# Antibody substitutions at the interface with a DUF2171 protein

The target is a DUF2171 domain-containing protein from Gammaproteobacteria.

Target sequence: MNYIDGQTAMVGDEVLIDGRHKGIVVACIDSGQYTAQYPQSEWAYLVEGTLIDTDFGGLIHYKNSANESIALVKRGVNL

Starting antibody Fv, numbered sequentially along each chain: VH: EVTLKESGPALVKPTQTLTLTCTFSGFLDDEIIEQYGWIRQPPGKALEWLANIISGDQKRYNPSLKNRLTISKDTSKNQVVLTMTNMDPVDTATYYCARIYGSYIDVWGQGTMVTVSS VL: DIQMTQSPSSLSASVGDRVTITCLASEDISNKLAWYQQKPGKAPKLLIYAASSLQSGVPSRFSGSGSGTDYTLTISSLQPEDFATYYCQQGLGPNRTFGGGTKVEIK

Folding the sequences together gives this model.
Amino acid sequence: MNYIDGQTAMVGDEVLIDGRHKGIVVACIDSGQYTAQYPQSEWAYLVEGTLIDTDFGGLIHYKNSANESIALVKRGVNL
Amino acid sequence: EVTLKESGPALVKPTQTLTLTCTFSGFLDDEIIEQYGWIRQPPGKALEWLANIISGDQKRYNPSLKNRLTISKDTSKNQVVLTMTNMDPVDTATYYCARIYGSYIDVWGQGTMVTVSS
Amino acid sequence: DIQMTQSPSSLSASVGDRVTITCLASEDISNKLAWYQQKPGKAPKLLIYAASSLQSGVPSRFSGSGSGTDYTLTISSLQPEDFATYYCQQGLGPNRTFGGGTKVEIK
Repeated sequence: MNYIDGQTAMVGDEVLIDGRHKGIVVACIDSGQYTAQYPQSEWAYLVEGTLIDTDFGGLIHYKNSANESIALVKRGVNL
Repeated sequence: EVTLKESGPALVKPTQTLTLTCTFSGFLDDEIIEQYGWIRQPPGKALEWLANIISGDQKRYNPSLKNRLTISKDTSKNQVVLTMTNMDPVDTATYYCARIYGSYIDVWGQGTMVTVSS
Repeated sequence: DIQMTQSPSSLSASVGDRVTITCLASEDISNKLAWYQQKPGKAPKLLIYAASSLQSGVPSRFSGSGSGTDYTLTISSLQPEDFATYYCQQGLGPNRTFGGGTKVEIK
């Protein structure tokens, strides 16, 4: 997934969704990036997309085409 | 609004294969990968998760049942289908279709009762 | 898989009582917890998601609390329509697991 500004999504990123909701990227399935809490063994079955832990709906699995609604706020340290 | 309706046989004989169909309508958000699943409940007992499928044909099964379960999705018919092989009387339960939003089940079907008996 | 231990398995209460139901996860589930209400012969209904967030249309007498492994559903003043079975469910892993249920009965 690339954000609205063209940057590639990375685990640990703080994002803004639809200009109003905060989220933390917790897995980048299509690039093979996971966290200890969201390990590859449990989540790679999704094959593609990005898992974001959101303030409005909990964990949401976004399509790669969702880039127009998701903006990078801050790079985090890898979790 | 999303609605889910289960269909399939009310009675199945031991060793037969159960086929259940869930018909769904509506979508939550076109930017979210939608996930559907099946849960069962034996009479008077707790809920048991069976399987999930997403729009990309990715599937997850309850490990204790995975050799008996197949889940598939037909997007042209708005249907999710569960098959369960080698049915036994202990598999007598109400079977629910569910839509999963984020980490949680936000829509449940009405359920369909399946009795497994000689 | 993450096991969910729910207690009590049943309770008897009167209209107006405060009711508390607990759910213990076998590991930290980071508030990825839902509560469902099920009435006899009906499908379950989502009450609480993300441990403490109230689903739209659910009365404010329902509340969720907890963190880590320990979670609680509270009904502040029990109403006649609240006599039902309640289930917790962990949402951390893709393998959804449910608590054993708590049946709330009229005293």

All structures and binding effects here are computer predictions rather than measurements.

## The heavy-chain loops and light-chain framework

Q: Heavy Arg60 in CDR-H2 forms a salt bridge with target Glu42 and rests against Tyr45, while light Tyr49 in the framework grazes target Phe56. What happens when a mutant combines heavy Arg60 to Tyr with light Tyr49 to Trp?

A: Predicted affinity is lower, so the starting design remains the running best. The mutant cannot be placed reliably on the target. Losing the salt bridge is a plausible cost, since tyrosine is uncharged, but either substitution could be responsible.

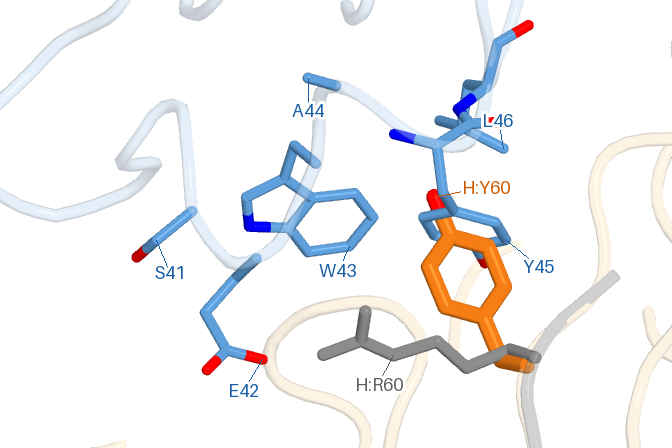
Heavy Arg60 to Tyr is overlaid on the earlier pose near target Glu42 and Tyr45, with the old side chain gray, the new one orange and target residues blue. Throughout, dashed lines are the polar contacts of just the one model drawn; the discussion ignores those that don't recur across predictions.

Q: Heavy Glu31 in CDR-H1 pairs its backbone with that of target Lys63, touches Ala66 and hydrogen bonds to Ser69. It also lies near the like charge of target Asp18. How does heavy Glu31 to Tyr fare?

A: This substitution is expected to hurt and is set aside. Its new contacts are uncertain. Any relief from charge repulsion may be outweighed by a bulky ring fitting poorly where glutamate makes polar contacts.

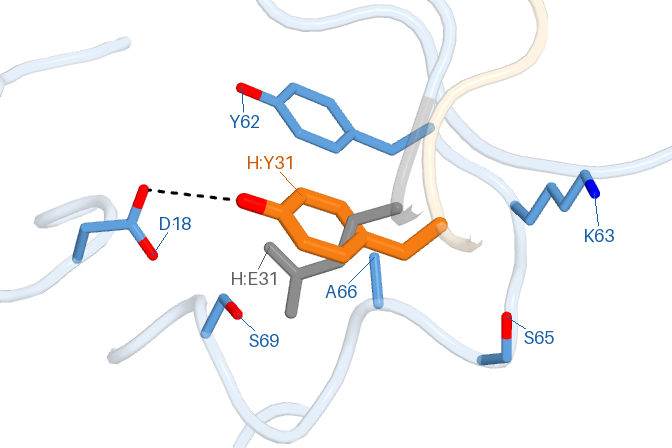
Heavy Glu31 to Tyr is shown with target Asp18, Lys63, Ala66 and Ser69.

Q: Heavy Gly102 in CDR-H3 brushes target Gly57, Leu59 and Ile60, and light Tyr49 just reaches target Phe56. What follows from heavy Gly102 to Asp together with light Tyr49 to Arg?

A: The mutant is predicted to bind worse, and neither substitution is kept. No dependable pose emerges. Aspartate may crowd a largely nonpolar spot, or arginine may be a poor replacement for an aromatic ring, but the effects cannot be separated.

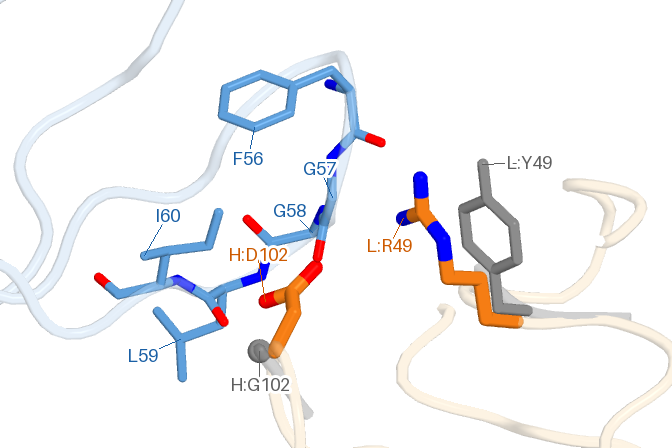
Heavy Gly102 to Asp and light Tyr49 to Arg are overlaid on the earlier pose beside target Phe56 through Ile60.

Q: In CDR-H2, heavy Ile54 lightly touches target Leu46 and His61, while heavy Ser55 has no consistent partner. What is the effect of heavy Ile54 to Leu plus heavy Ser55 to Glu?

A: The pair is predicted to stabilize the complex, and this mutant becomes the running best. Heavy Glu55 forms a salt bridge with target Lys63, and heavy Leu54 skims target Tyr45, Leu46 and His61. Elsewhere, heavy Ile33 loses contact with target Tyr62, heavy Ser103 its backbone bond with target Leu59, and light Leu92 its contact with target Gln37. The new charge pair may outweigh these losses, although neither substitution is tested alone.

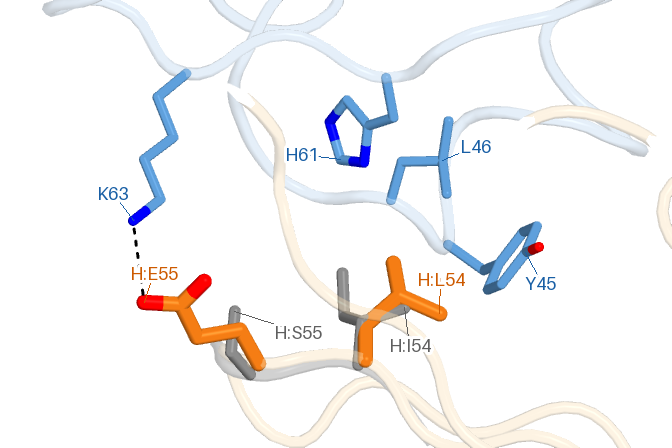
Heavy Ile54 to Leu and Ser55 to Glu appear with target Tyr45, Leu46, His61 and Lys63.

## CDR-L3 and the heavy-chain loops

Q: Light Gly93 in CDR-L3 makes only glancing contact with Trp43, in a helical part of the target. How does light Gly93 to Arg compare with the running best?

A: Predicted affinity is higher, and the arginine is carried forward. It touches target Glu42 and Trp43 only lightly. A positive charge near that glutamate may be favorable, but no salt bridge appears, so the contacts explain little.

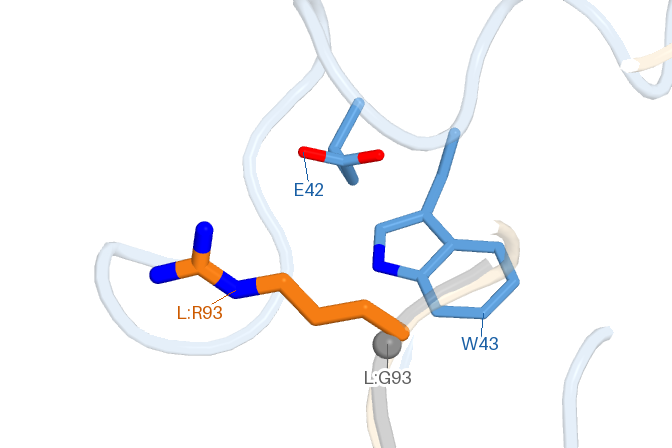
Light Gly93 to Arg is shown beside target Glu42 and Trp43.

Q: Heavy Ile33 in CDR-H1 shares a backbone hydrogen bond with target His61 and lies against both His61 and Lys63. What does heavy Ile33 to Leu do?

A: Predicted binding is essentially unchanged, so the running best keeps isoleucine. Leucine makes the same contacts, which suggests that the branching of this side chain matters little.

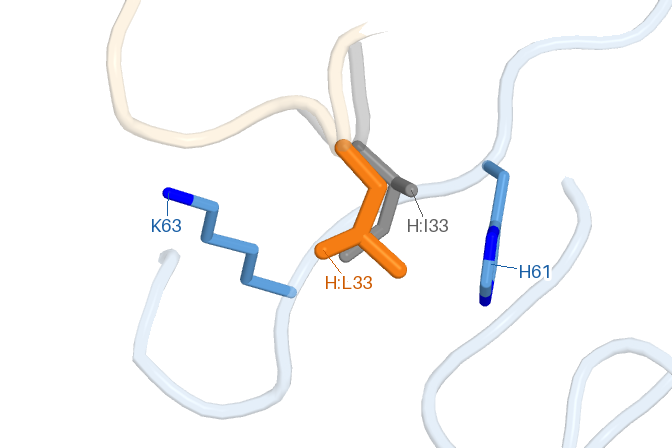
Heavy Ile33 to Leu is shown with target His61 and Lys63.

Q: Heavy Tyr101 in CDR-H3 sits against target Phe56, Gly57 and Ile60. What happens when heavy Tyr101 to Phe removes its hydroxyl?

A: The mutant is predicted to bind more tightly and takes over as the running best. The ring keeps the same neighbors, and heavy Glu31 gains a hydrogen bond to the backbone of target Glu68. This nonpolar patch probably suits a plain ring, since a hydroxyl is costly to draw out of water without a bonding partner.

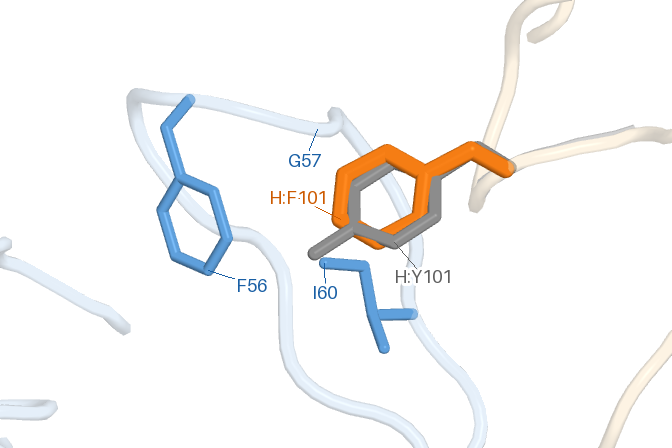
Heavy Tyr101 to Phe appears with target Phe56, Gly57 and Ile60.

Q: Heavy Arg60 now hydrogen bonds to the backbone of target Glu42, besides pairing with its charge and leaning on target Tyr45. How does heavy Arg60 to Trp fare?

A: It is predicted to bind far more weakly and is dropped. The bound arrangement is uncertain. Both aromatic replacements at this position give up the positive charge, and this single substitution suggests that a large ring cannot make up for arginine's polar bonds.

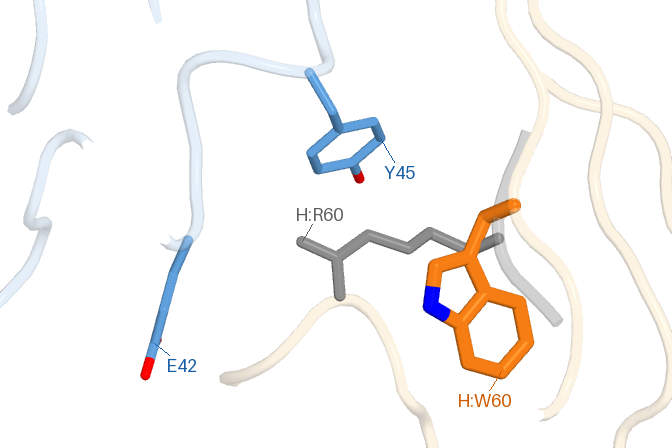
Heavy Arg60 to Trp is shown with target Glu42 and Tyr45.

Q: Heavy Ile33 still touches target His61 and Lys63 and bonds to the His61 backbone. What is the effect of heavy Ile33 to Asp?

A: This substitution is expected to help, and it joins the running best. Aspartate keeps the backbone bond and packing with target His61 and adds another hydrogen bond to it, while losing contact with Lys63. Heavy Glu31 gains contact with target Glu68 and a bond to the Ser69 backbone. Heavy Leu54 settles against target Tyr45, and heavy Gln58 leaves target Val47. Since leucine makes no difference here, the gain plausibly comes from giving the histidine a polar partner.

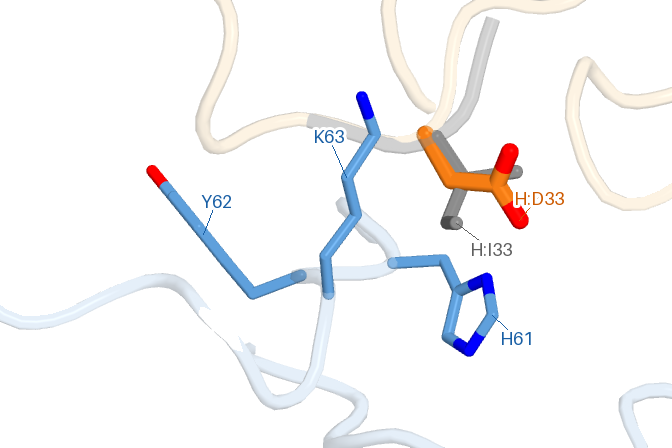
Heavy Ile33 to Asp is shown beside target His61, Tyr62 and Lys63.

Q: Light Leu92 in CDR-L3 rests on target Tyr38. What comes of light Leu92 to Trp?

A: Predicted affinity stays about level, and leucine is retained. Tryptophan reaches target Leu59 as well as Tyr38, and light Arg93 bonds to the backbone of target Gln37. However, heavy Leu54 loses its packing with target Tyr45, and heavy Arg60 its bond to the backbone of target Glu42. The gains and losses may cancel.

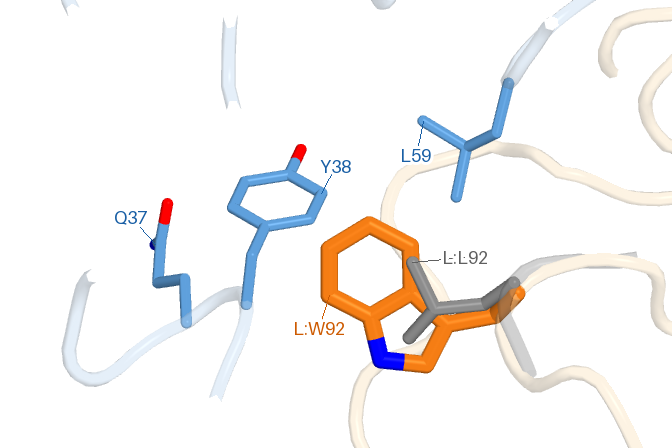
Light Leu92 to Trp appears with target Gln37, Tyr38 and Leu59.

## CDR-H2 and the light-chain loops

Q: Heavy Gln58 lies against target Tyr45 and Leu46 and bonds to the Leu46 backbone. Light Lys32 in CDR-L1 forms a salt bridge with target Asp53 and touches Gly58 and Leu59. How does heavy Gln58 to Arg fare alongside light Lys32 to Leu?

A: Together they are predicted to destabilize the complex greatly, so both are discarded. There is no trustworthy pose to inspect. Leucine cannot form the salt bridge, and arginine may fit poorly against the target helix, but their shares of the loss are unknown.

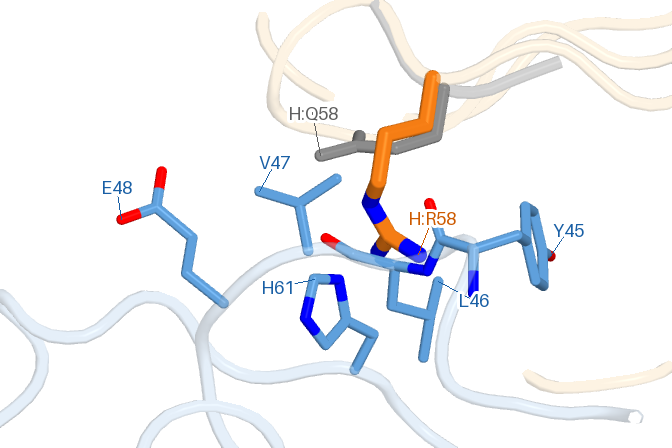
Heavy Gln58 to Arg is overlaid on the earlier pose near target Tyr45, Leu46, Val47, Glu48 and His61.

Q: Light Gly91 in CDR-L3 just brushes target Leu59. What does light Gly91 to Asp do?

A: Predicted affinity is much lower, and glycine stays. Aspartate finds no lasting target partner. Heavy Glu31 loses its bonds to the backbone of target Asn67 and Glu68, along with its Glu68 packing. Meanwhile, heavy Asp33 gains contact with target Lys63, and heavy Ser103 and light Tyr49 bond to the target backbone at Leu59 and Phe56, respectively. These mixed shifts do not explain so large a loss. The loop may need glycine's flexibility or tolerate an unpaired charge poorly.

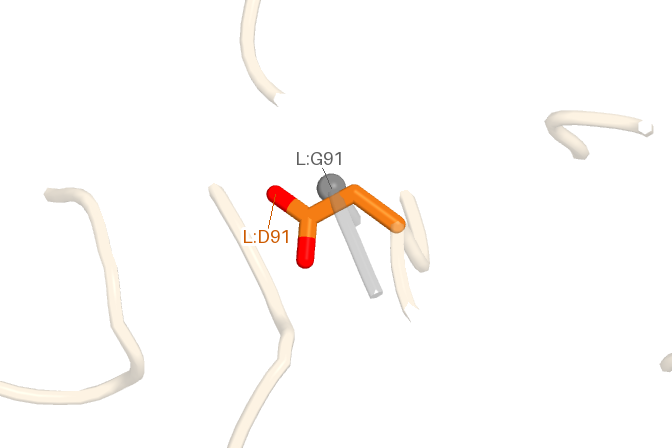
Light Gly91 to Asp is shown with no target residue close enough to be drawn.

Q: Heavy Lys59 in CDR-H2 has only marginal contact with target Tyr45. How does heavy Lys59 to Ile compare?

A: The mutant is predicted to bind worse and is not kept. Isoleucine grazes the same tyrosine, and heavy Asp33 gains contact with target Lys63. Heavy Glu31 loses its packing with target Glu68 and its bonds to the Asn67 and Ser69 backbone. The local contacts offer no explanation, so the effect may be indirect.

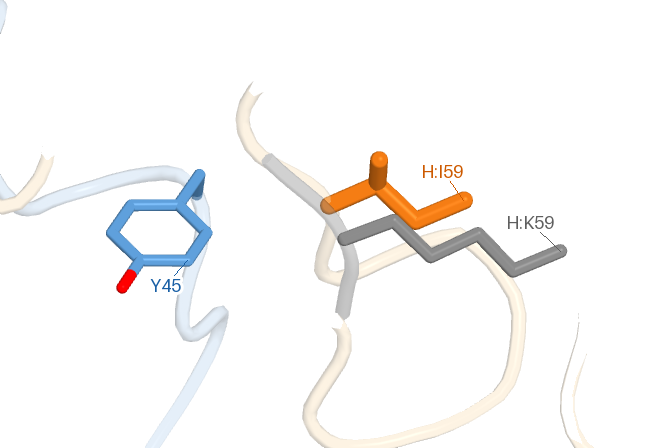
Heavy Lys59 to Ile is shown next to target Tyr45.

Q: Heavy Gln58 touches target Tyr45 and Leu46 and hydrogen bonds to the latter's backbone. What follows from heavy Gln58 to Ile?

A: It is expected to hurt, leaving the running best unchanged. Isoleucine keeps the packing but loses the hydrogen bond, and heavy Glu31 loses contacts with target Asn67 and Glu68. Glutamine's amide probably supplies something that nonpolar contact alone cannot.

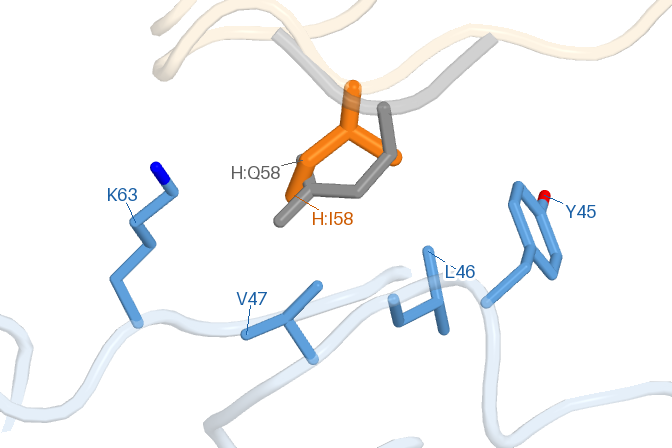
Heavy Gln58 to Ile appears with target Tyr45, Leu46, Val47 and Lys63.

## Around target Asp53 and Leu59

Q: Heavy Gly102 skims target Gly57, Leu59 and Ile60, while light Lys32 pairs with target Asp53 and lies along Gly58 and Leu59. What happens with heavy Gly102 to Tyr plus light Lys32 to Leu?

A: This mutant is predicted to bind far worse and is set aside. Its placement is unresolved. Both mutants carrying light Leu32 suffer large losses, which points toward the missing salt bridge, though crowding by the tyrosine could contribute.

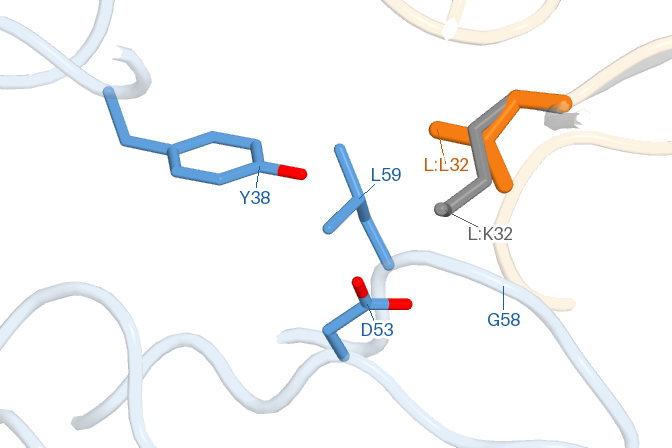
Light Lys32 to Leu is overlaid on the earlier pose with target Tyr38, Asp53, Gly58 and Leu59.

Q: With light Lys32 still engaging target Asp53, Gly58 and Leu59, what does light Lys32 to Ile do by itself?

A: Predicted affinity is far lower, so lysine remains. No reliable contacts can be assigned, but changing this position alone is enough for a large loss. As with leucine, the likely reason is that a branched nonpolar side chain leaves target Asp53 without its charge partner.

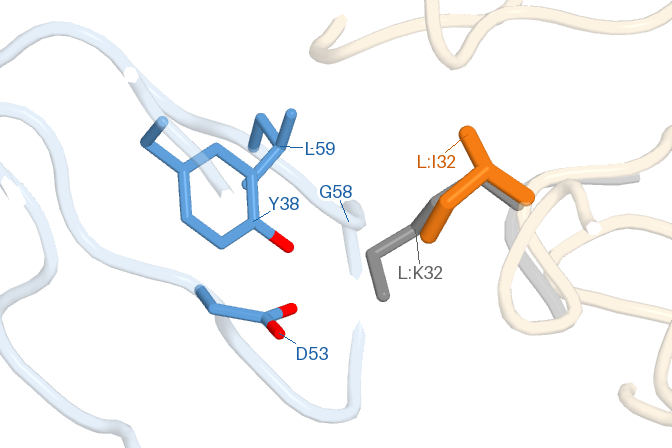
Light Lys32 to Ile is overlaid on the earlier pose with target Tyr38, Asp53, Gly58 and Leu59.

## The whole interface

The overall best design carries heavy Ile33 to Asp, Ile54 to Leu, Ser55 to Glu and Tyr101 to Phe, plus light Gly93 to Arg. It is predicted to bind far better than the start, and its interface is modelled with confidence.

Final sequence: VH: EVTLKESGPALVKPTQTLTLTCTFSGFLDDEIDEQYGWIRQPPGKALEWLANILEGDQKRYNPSLKNRLTISKDTSKNQVVLTMTNMDPVDTATYYCARIFGSYIDVWGQGTMVTVSS VL: DIQMTQSPSSLSASVGDRVTITCLASEDISNKLAWYQQKPGKAPKLLIYAASSLQSGVPSRFSGSGSGTDYTLTISSLQPEDFATYYCQQGLRPNRTFGGGTKVEIK

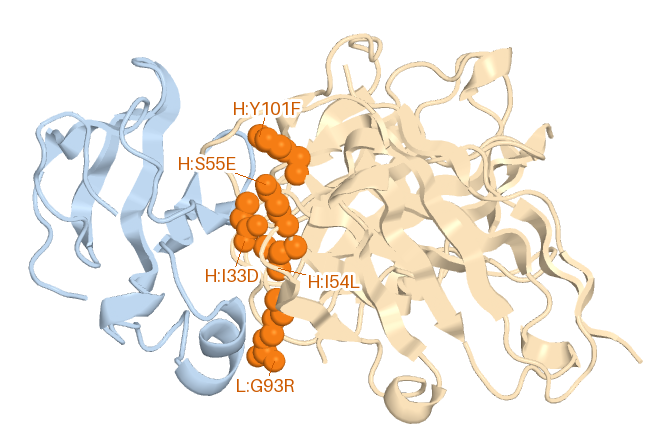
The final complex is shown with the target pale blue, the binder pale orange and side chains that differ from the start as orange spheres.

The predictions most strongly favor keeping two positive charges: light Lys32 facing target Asp53, and heavy Arg60 facing target Glu42. They also favor light Arg93 near that glutamate and, as a pair, heavy Leu54 against target Tyr45 with heavy Glu55 opposite target Lys63.

Hydrogen-bonding side chains are preferred at heavy Glu31 for the target loop ending at Ser69, heavy Asp33 for target His61, and heavy Gln58 for the backbone of target Leu46. The target's nonpolar patch around Phe56 and Ile60 favors the plain ring of heavy Phe101.

The predictions argue against replacing the key charges or hydrogen-bonding groups with aromatic or branched nonpolar side chains, and extra bulk at light position 92 brings no expected benefit. Sparse contact does not make a position safe to change, since light Gly91 is strongly preferred to aspartate and heavy Lys59 is preferred to isoleucine. They also lean toward keeping heavy Gly102 and light Tyr49, though that evidence comes only from paired substitutions.